The site on this Pseudomonas acyl carrier protein poses two chemical problems at once. Glutamates and aspartates crowd its helices and the adjoining loop, and acidic groups are costly to bury without partners. Beside them lies a nonpolar stretch of helix, rich in alanine and branched side chains, that offers little to hydrogen-bond with. The binder that has to fit both is a 117-residue nanobody.

The target sequence is: MEDKVLRLIEEAMEADEGTLSVGQPLDWDSIAVVAFMALADEHFGKTLSASRLSNCETVDDVIKLVSE

The starting design is: QVQLQESGGGLVQPGGSLRLSCAASGFTDSINMVRWYRQAPGEEREFVAFITWRKGITNYADSVKGRFTISRDNGKNTLYLQMNSLKPEDTAVYFCVAVLEGAGRSWGQGTQVTVSS

A model of the two together, with the target as the first chain:
Amino acid sequence: MEDKVLRLIEEAMEADEGTLSVGQPLDWDSIAVVAFMALADEHFGKTLSASRLSNCETVDDVIKLVSE
Amino acid sequence: QVQLQESGGGLVQPGGSLRLSCAASGFTDSINMVRWYRQAPGEEREFVAFITWRKGITNYADSVKGRFTISRDNGKNTLYLQMNSLKPEDTAVYFCVAVLEGAGRSWGQGTQVTVSS
């Protein structure tokens, strides 16, 4: 799951594969947040909150949110 | 490897409609999302809309919401951007982009849309 979440964040941000790491600060705009919400629904069947995702500071924060 | 080809651009009067096509070929099973972007001369590229490949979950920029509809031909590798109520401000080159599994991307060459009297 953690590797898949990281890869989906990269896809949502249109970052190259391997650009992000778990402890890295996450600086993404609203388009990337909404794209990740859509990809998470598609891949995990989860409905995530845009406001909670926007408040995530690191990739690890997003992983925790998906895992709830 | 994925290739994209846009088509359907042209000259249209304000208030008119166009439908753009984005035909994907190659290893299309690797596609997770398709996005449409547009770029007017001297401006930054602007997000227009996306659709997820399998479930068809869509999102639109506020500037086009309610006027544009992105869709995928069922079981086929062609996506459409239906553009209604076109305005001069919509004049741009429109690109489709495939976001691939593993964060790769494949860009089309673009198709010109001109909205003018």

The structures and outcomes here all come from computation, and no affinity is measured. Residues are numbered sequentially along each chain, without an antibody numbering scheme. Each step alters the best design so far and is compared with it.

In the first step, variant R35Q+V99I+G102S is predicted to behave as a severely compromised binder. In the starting design, CDR1 residue R35 forms a salt bridge with target E14 and hydrogen-bonds to the backbone of target A12. In CDR3, V99 rests against target E11 and the G102 backbone hydrogen-bonds to it. The variant has no reliable placement on the target, and with three substitutions together we cannot assign the blame.

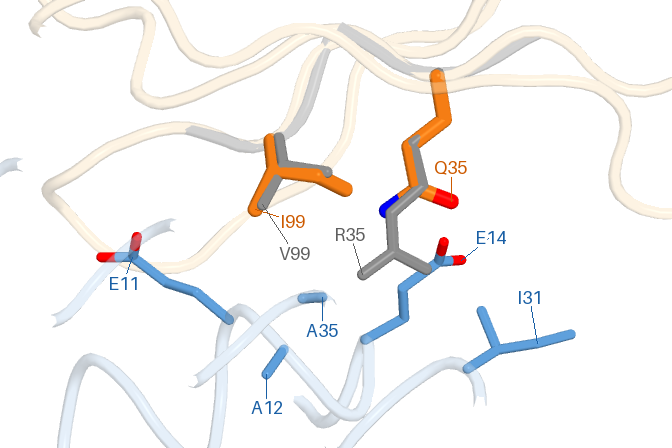
R35Q and V99I overlaid on the earlier pose near target E11, A12 and E14, with old side chains gray, new ones orange and target residues blue. Only one of the repeated predictions is pictured each time, with dashes for its possible hydrogen bonds; a bond that most other predictions lack is treated as absent in the text.

Predicted binding by the R105N variant resembles that of the starting design. This CDR3 arginine lies against target E14, hydrogen-bonds to its backbone and pairs with target D16. Asparagine only grazes E14, so those polar contacts seem dispensable, perhaps because water can replace them. The arginine stays.

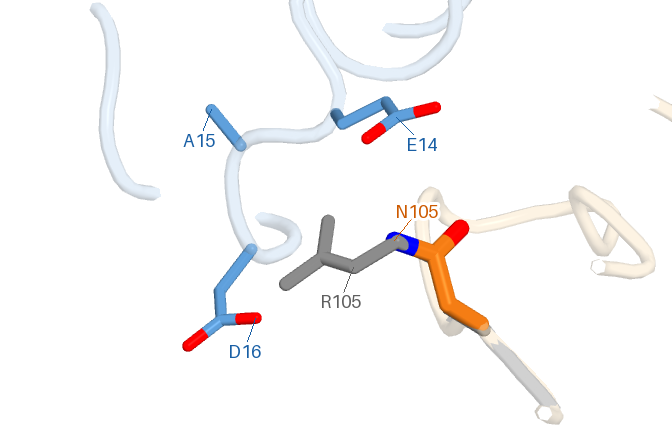
R105N beside target E14, A15 and D16.

Once K55T is made, the modelled interaction with the target is undermined. K55, in CDR2, makes a salt bridge and a hydrogen bond with target D41 and also engages target E42. Threonine is short and neutral, so it probably cannot serve this acidic end of the helix, and the variant's pose is uncertain.

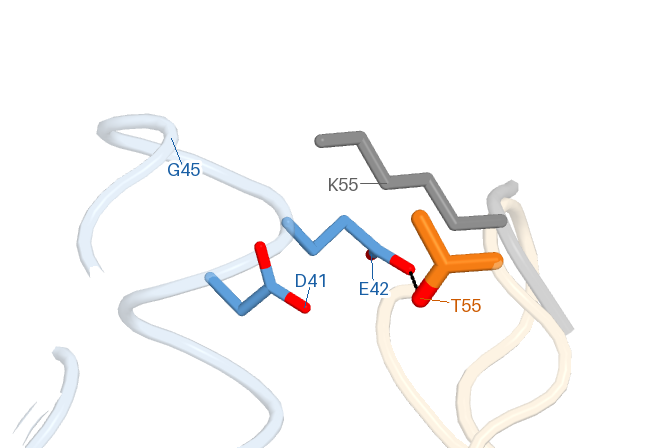
K55T near target D41, E42 and G45.

Our model suggests that E101D has little effect on recognition of the target. Both acids, in CDR3, form a salt bridge with target K4. The shorter aspartate also comes near the like charge of target E11, with no clear net penalty. Glutamate is retained.

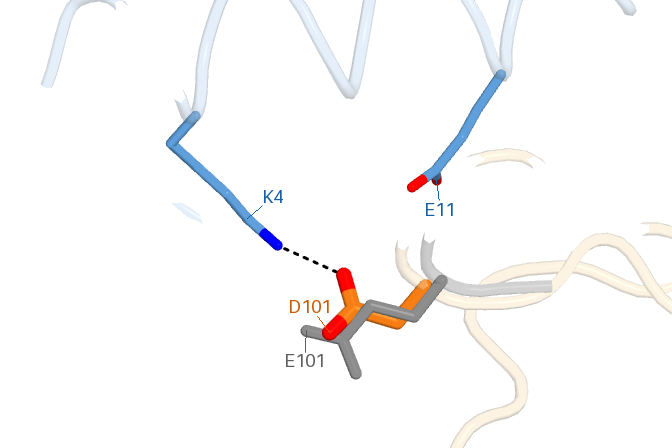
E101D with target K4 and E11.

Variant R35M is expected to behave as a much poorer binder. Methionine keeps much of arginine's length but can neither pair with target E14 nor donate a hydrogen bond to the target A12 backbone, and no dependable pose emerges. Changing this one CDR1 position is enough for a large loss, which suggests that its charged, hydrogen-bonding tip matters.

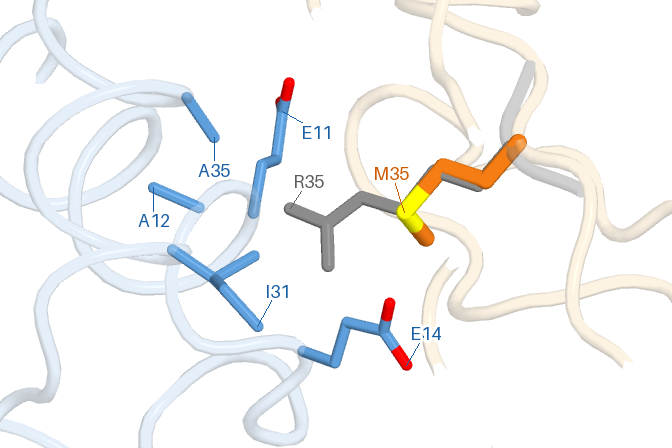
R35M overlaid on the earlier pose, near target E11, A12 and E14.

Computed binding by the R54K variant is on a par with that of the starting design. In CDR2, lysine leans on target E42 as arginine does and adds a backbone hydrogen bond to it. The two long, basic side chains appear interchangeable here, and R54 remains.

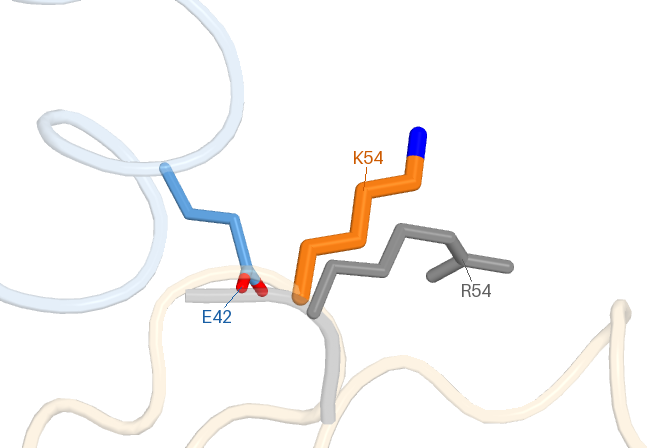
R54K next to target E42.

With T52Y in place, the predicted interaction is badly weakened. This CDR2 threonine sits against target A38 while its hydroxyl bonds to target E42. Tyrosine also has a hydroxyl, but at the far end of a large ring that probably cannot fit so close to the helix. The model finds no convincing arrangement for the complex.

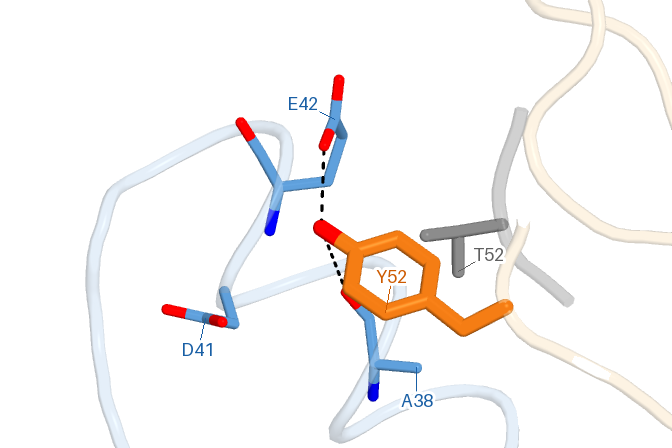
T52Y beside target A38, D41 and E42.

The model suggests that R35L+G102S+R105Q greatly hinders recognition. Both arginines facing target E14 are gone, the CDR3 glycine whose backbone bonds to target E11 acquires a side chain, and the placement becomes unreliable. Given R35M, the loss of R35 could suffice, although the other two substitutions may contribute.

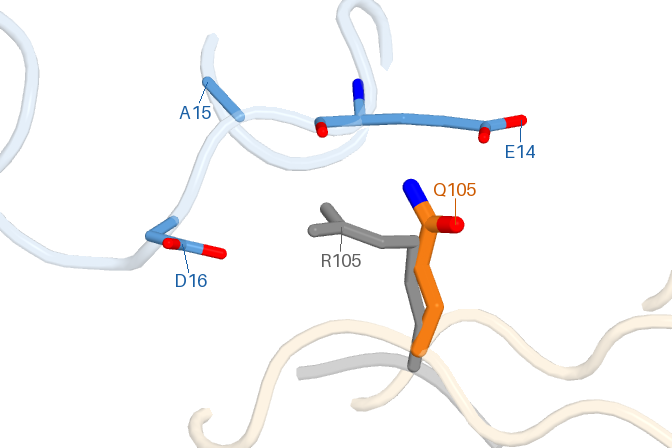
R105Q overlaid on the earlier pose, with target E14, A15 and D16.

Variant R105I behaves in the prediction as a binder equivalent to the starting design. Isoleucine keeps nonpolar contact with target E14 but gives up the bond to its backbone and the pairing with target D16. Binder E101 also loses its salt bridge to target K4. As with asparagine, this position seems able to do without a charge, and the substitution is not kept.

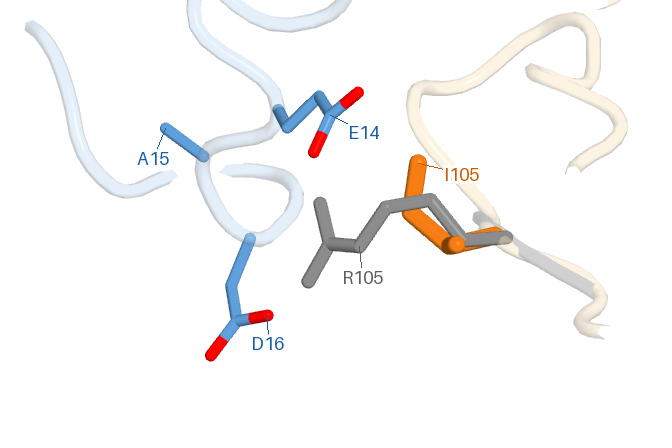
R105I near target E14, A15 and D16.

Predicted binding by the F50M variant trails that of the starting design. The CDR2 phenylalanine spans target V34, A35 and A38, whereas methionine reaches only A35. Alanines leave a shallow surface on a helix, and a broad, rigid ring probably covers it better than a thin, flexible chain.

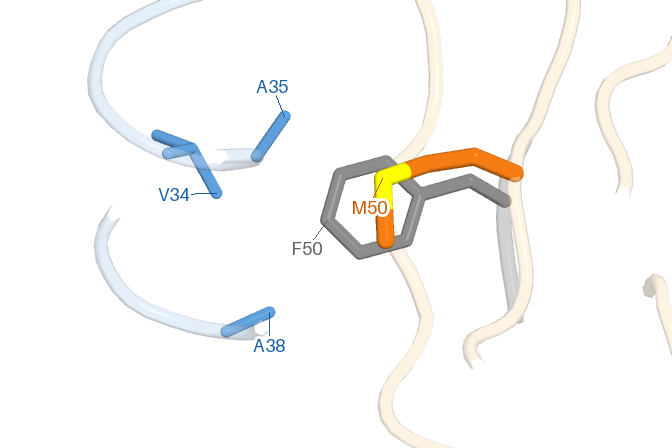
F50M against target V34, A35 and A38.

Once R35S is made, the computed interaction is severely undermined. Serine can hydrogen-bond, but it is neutral and probably too short to reach target E14 and A12 as arginine does. Again no pose can be trusted. Neither length alone nor polarity alone seems to replace this arginine.

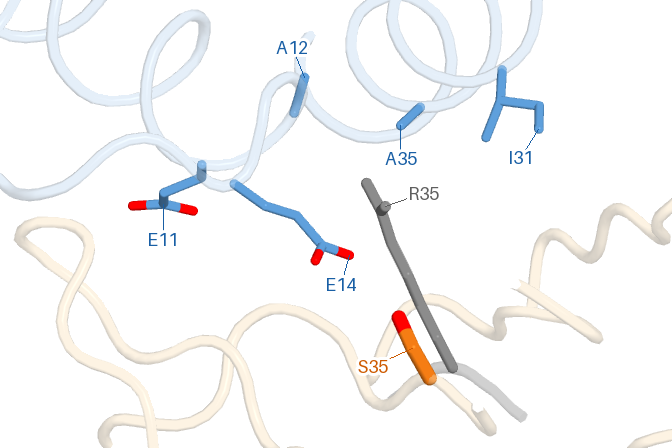
R35S overlaid on the earlier pose, near target E11, A12 and E14.

Our model suggests that N59F enhances recognition of the target. Position 59, in CDR2, contacts target V34 both before and after, so what changes is the nature of the contact. A ring presumably suits the valine's methyl groups better than an amide, which gains no hydrogen bond from them. This becomes the best design so far, and F59 is carried forward.

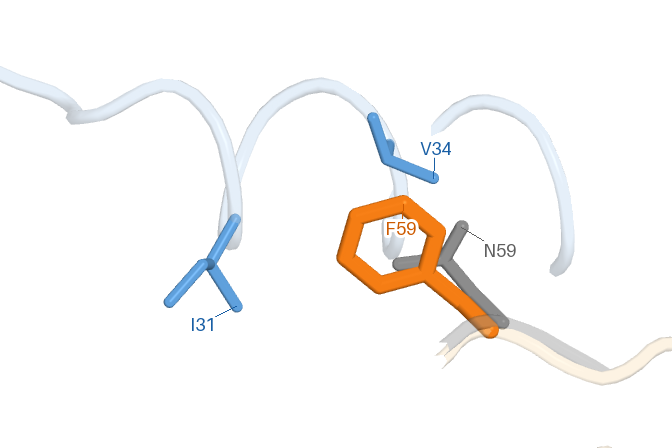
N59F beside target I31 and V34.

Variant N32Q+R35I+F50L is predicted to be a greatly compromised binder. N32, in CDR1, now hydrogen-bonds to target E11 and H43, and glutamine lengthens that side chain. The other substitutions remove the charge facing target E14 and the ring covering target V34, A35 and A38. The pose is unresolved, and since positions 35 and 50 are each sensitive alone, we learn little about glutamine.

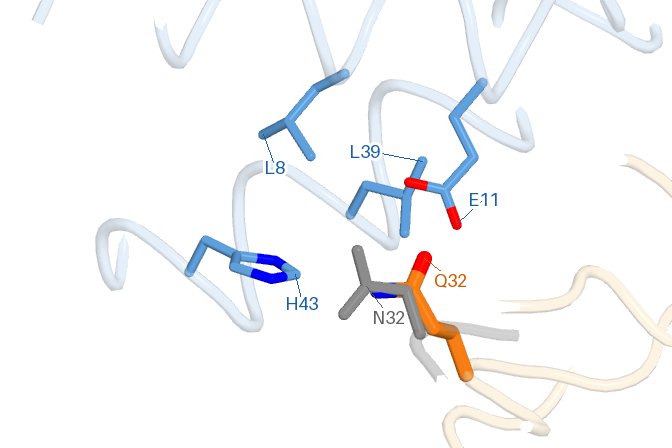
N32Q among target L8, E11, L39 and H43.

Modelled binding by the N32S+V99S+L100F variant surpasses that of the best design so far. S32 keeps the hydrogen bonds to target E11 and H43. In CDR3, S99 adds a bond to E11 that valine could not make, while F100, like the leucine, hardly meets that residue. Elsewhere, binder R35 gains a bond to the E11 backbone, and binder T52 and W53 gain contacts with target E42. Binder R54 loses its salt bridge and packing with E42, and binder G102 its bond to E11. A hydroxyl beside a carboxylate is a plausible source of the gain, but no substitution is isolated. All three are carried forward.

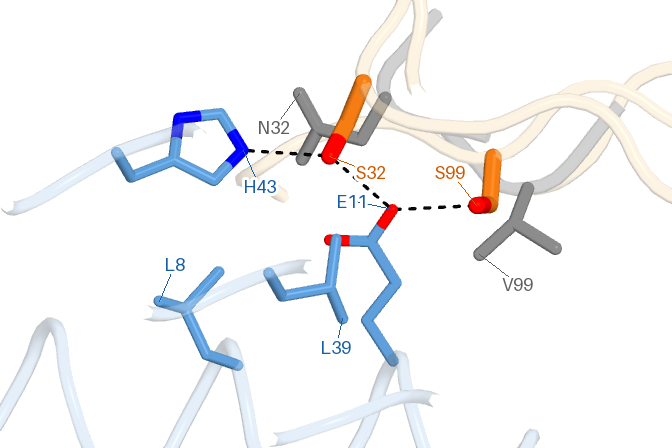
N32S and V99S with target L8, E11, L39 and H43.

Once K55R is made, the predicted interaction is preserved at about the level of the best design so far. Arginine keeps the salt bridge to target D41 and the contacts with target E42, though it loses lysine's other contacts with D41. Set beside K55T, this suggests that a long, positive side chain is what counts. Lysine stays.

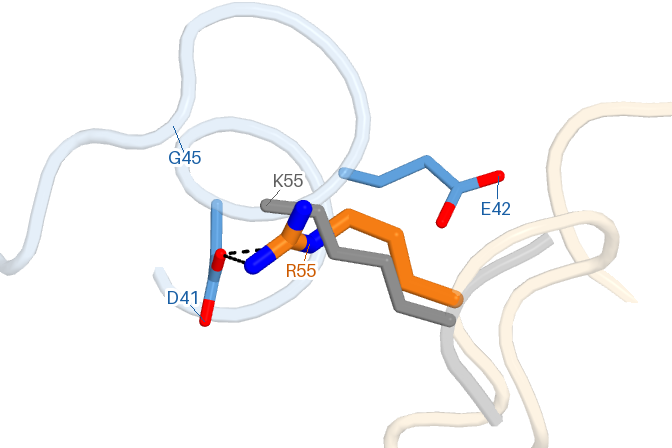
K55R near target D41, E42 and G45.

The model indicates that G104R improves recognition. Neither glycine nor arginine at this CDR3 position touches the target persistently. Nearby, however, binder G102 gains a backbone-to-backbone hydrogen bond with target R7, and binder A103 settles against target D16. The loop may be reshaped, or the added charge may suit an acidic target, but the contacts do not settle the cause. R104 joins the best design so far.

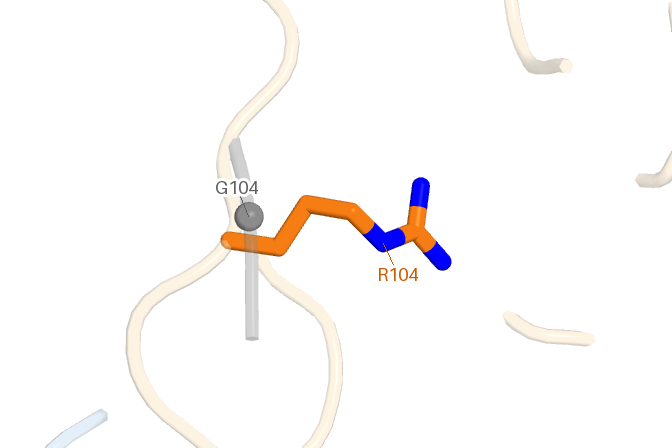
G104R, with no target residue close enough to be drawn.

Variant T52N is expected to behave as a far weaker binder. Asparagine still hydrogen-bonds to target E42, but loses threonine's close fit against target A38 and E42. Binder F50 also leaves A38, and binder S32 and W53 lose their bonds to target H43 and E42, respectively. New contacts from binder R54 and F59 do not compensate. As with tyrosine, a polar group seems insufficient without threonine's compact shape.

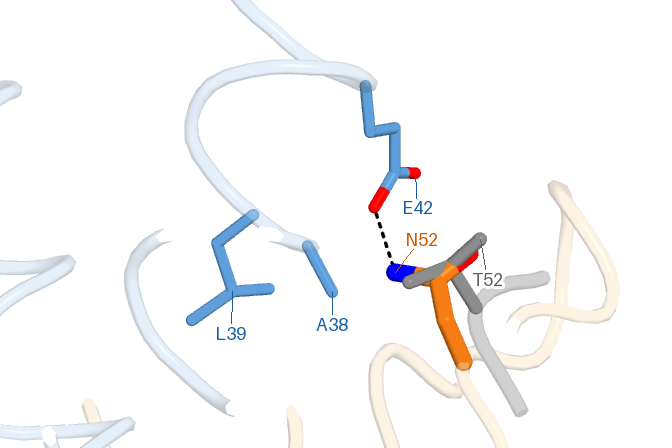
T52N beside target A38, L39 and E42.

Computed binding by the K55G variant falls far behind that of the best design so far. Glycine keeps the backbone hydrogen bond to target E42 but loses every contact with target D41. Binder W53 and R54 each lose a bond to E42, and binder E101 slips off target L8. The loss of charge fits the other results at this position, and glycine may also loosen CDR2.

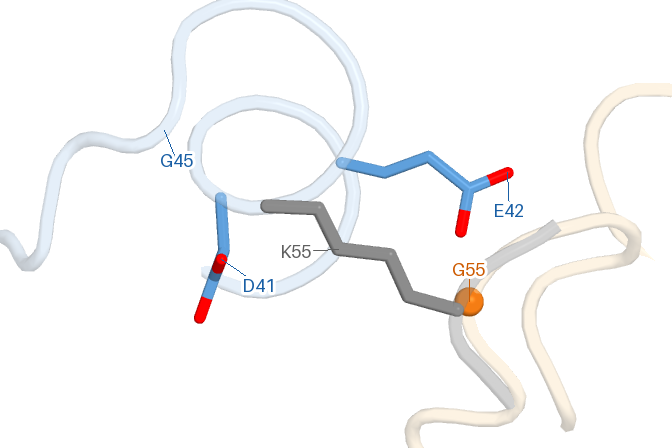
K55G near target D41, E42 and G45.

With T52I+R54N+G102R made, the modelled interaction is sharply weakened. I52 touches target A38, L39 and E42 but has no hydroxyl for E42, and N54 only brushes that glutamate. R102 forms a salt bridge with target E17 in place of the backbone bond to target R7. Binder R105 gains a bond to the target A15 backbone, while binder S32, M33 and W53 each lose a contact. Position 52 is a reasonable suspect, but the three effects cannot be separated.

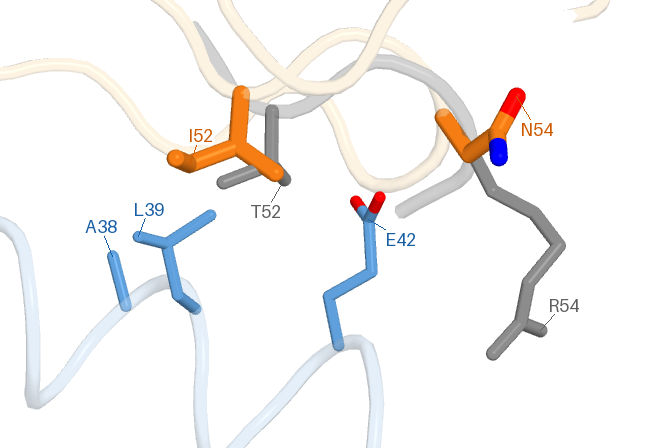
T52I and R54N with target A38, L39 and E42.

The best design overall carries N32S+V99S+L100F together with N59F and G104R. It is predicted to bind far better than the starting design, and its interface is modelled with confidence.

Its sequence is: QVQLQESGGGLVQPGGSLRLSCAASGFTDSISMVRWYRQAPGEEREFVAFITWRKGITFYADSVKGRFTISRDNGKNTLYLQMNSLKPEDTAVYFCVASFEGARRSWGQGTQVTVSS

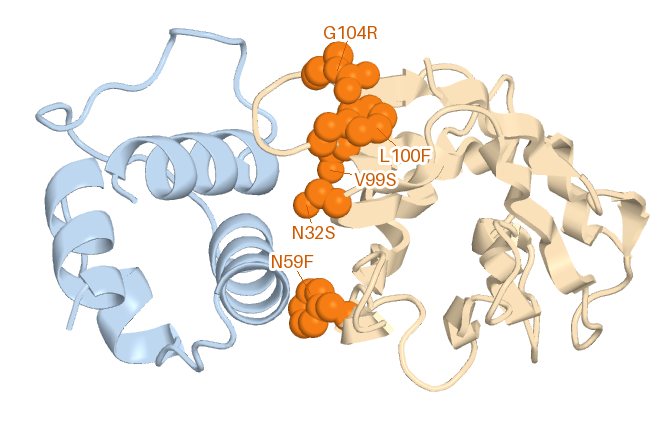
The whole final complex, with the target pale blue, the binder pale orange and the side chains that differ from the start as orange spheres.

The predictions favor a binder that meets the target's acids at a few precise points and covers the nonpolar helix between them. Three binder positions stand out: arginine at 35 for target E14 and the nearby backbone, lysine or arginine at 55 for target D41, and threonine at 52, compact enough for target A38 and able to bond to target E42. Aromatic rings are favored at 50 and 59, over the patch around target V34. Serines at 32 and 99 suit target E11, though their support comes only as a group with F100, and arginine at 104 helps without a steady contact of its own.

A salt bridge in the model does not always matter, since binder position 105 tolerates neutral replacements, and conservative swaps at 54 and 101 make little difference. The changes to avoid, on these predictions, are removing the positive charge at 35 or 55, enlarging or reshaping T52, and giving up the ring at 50.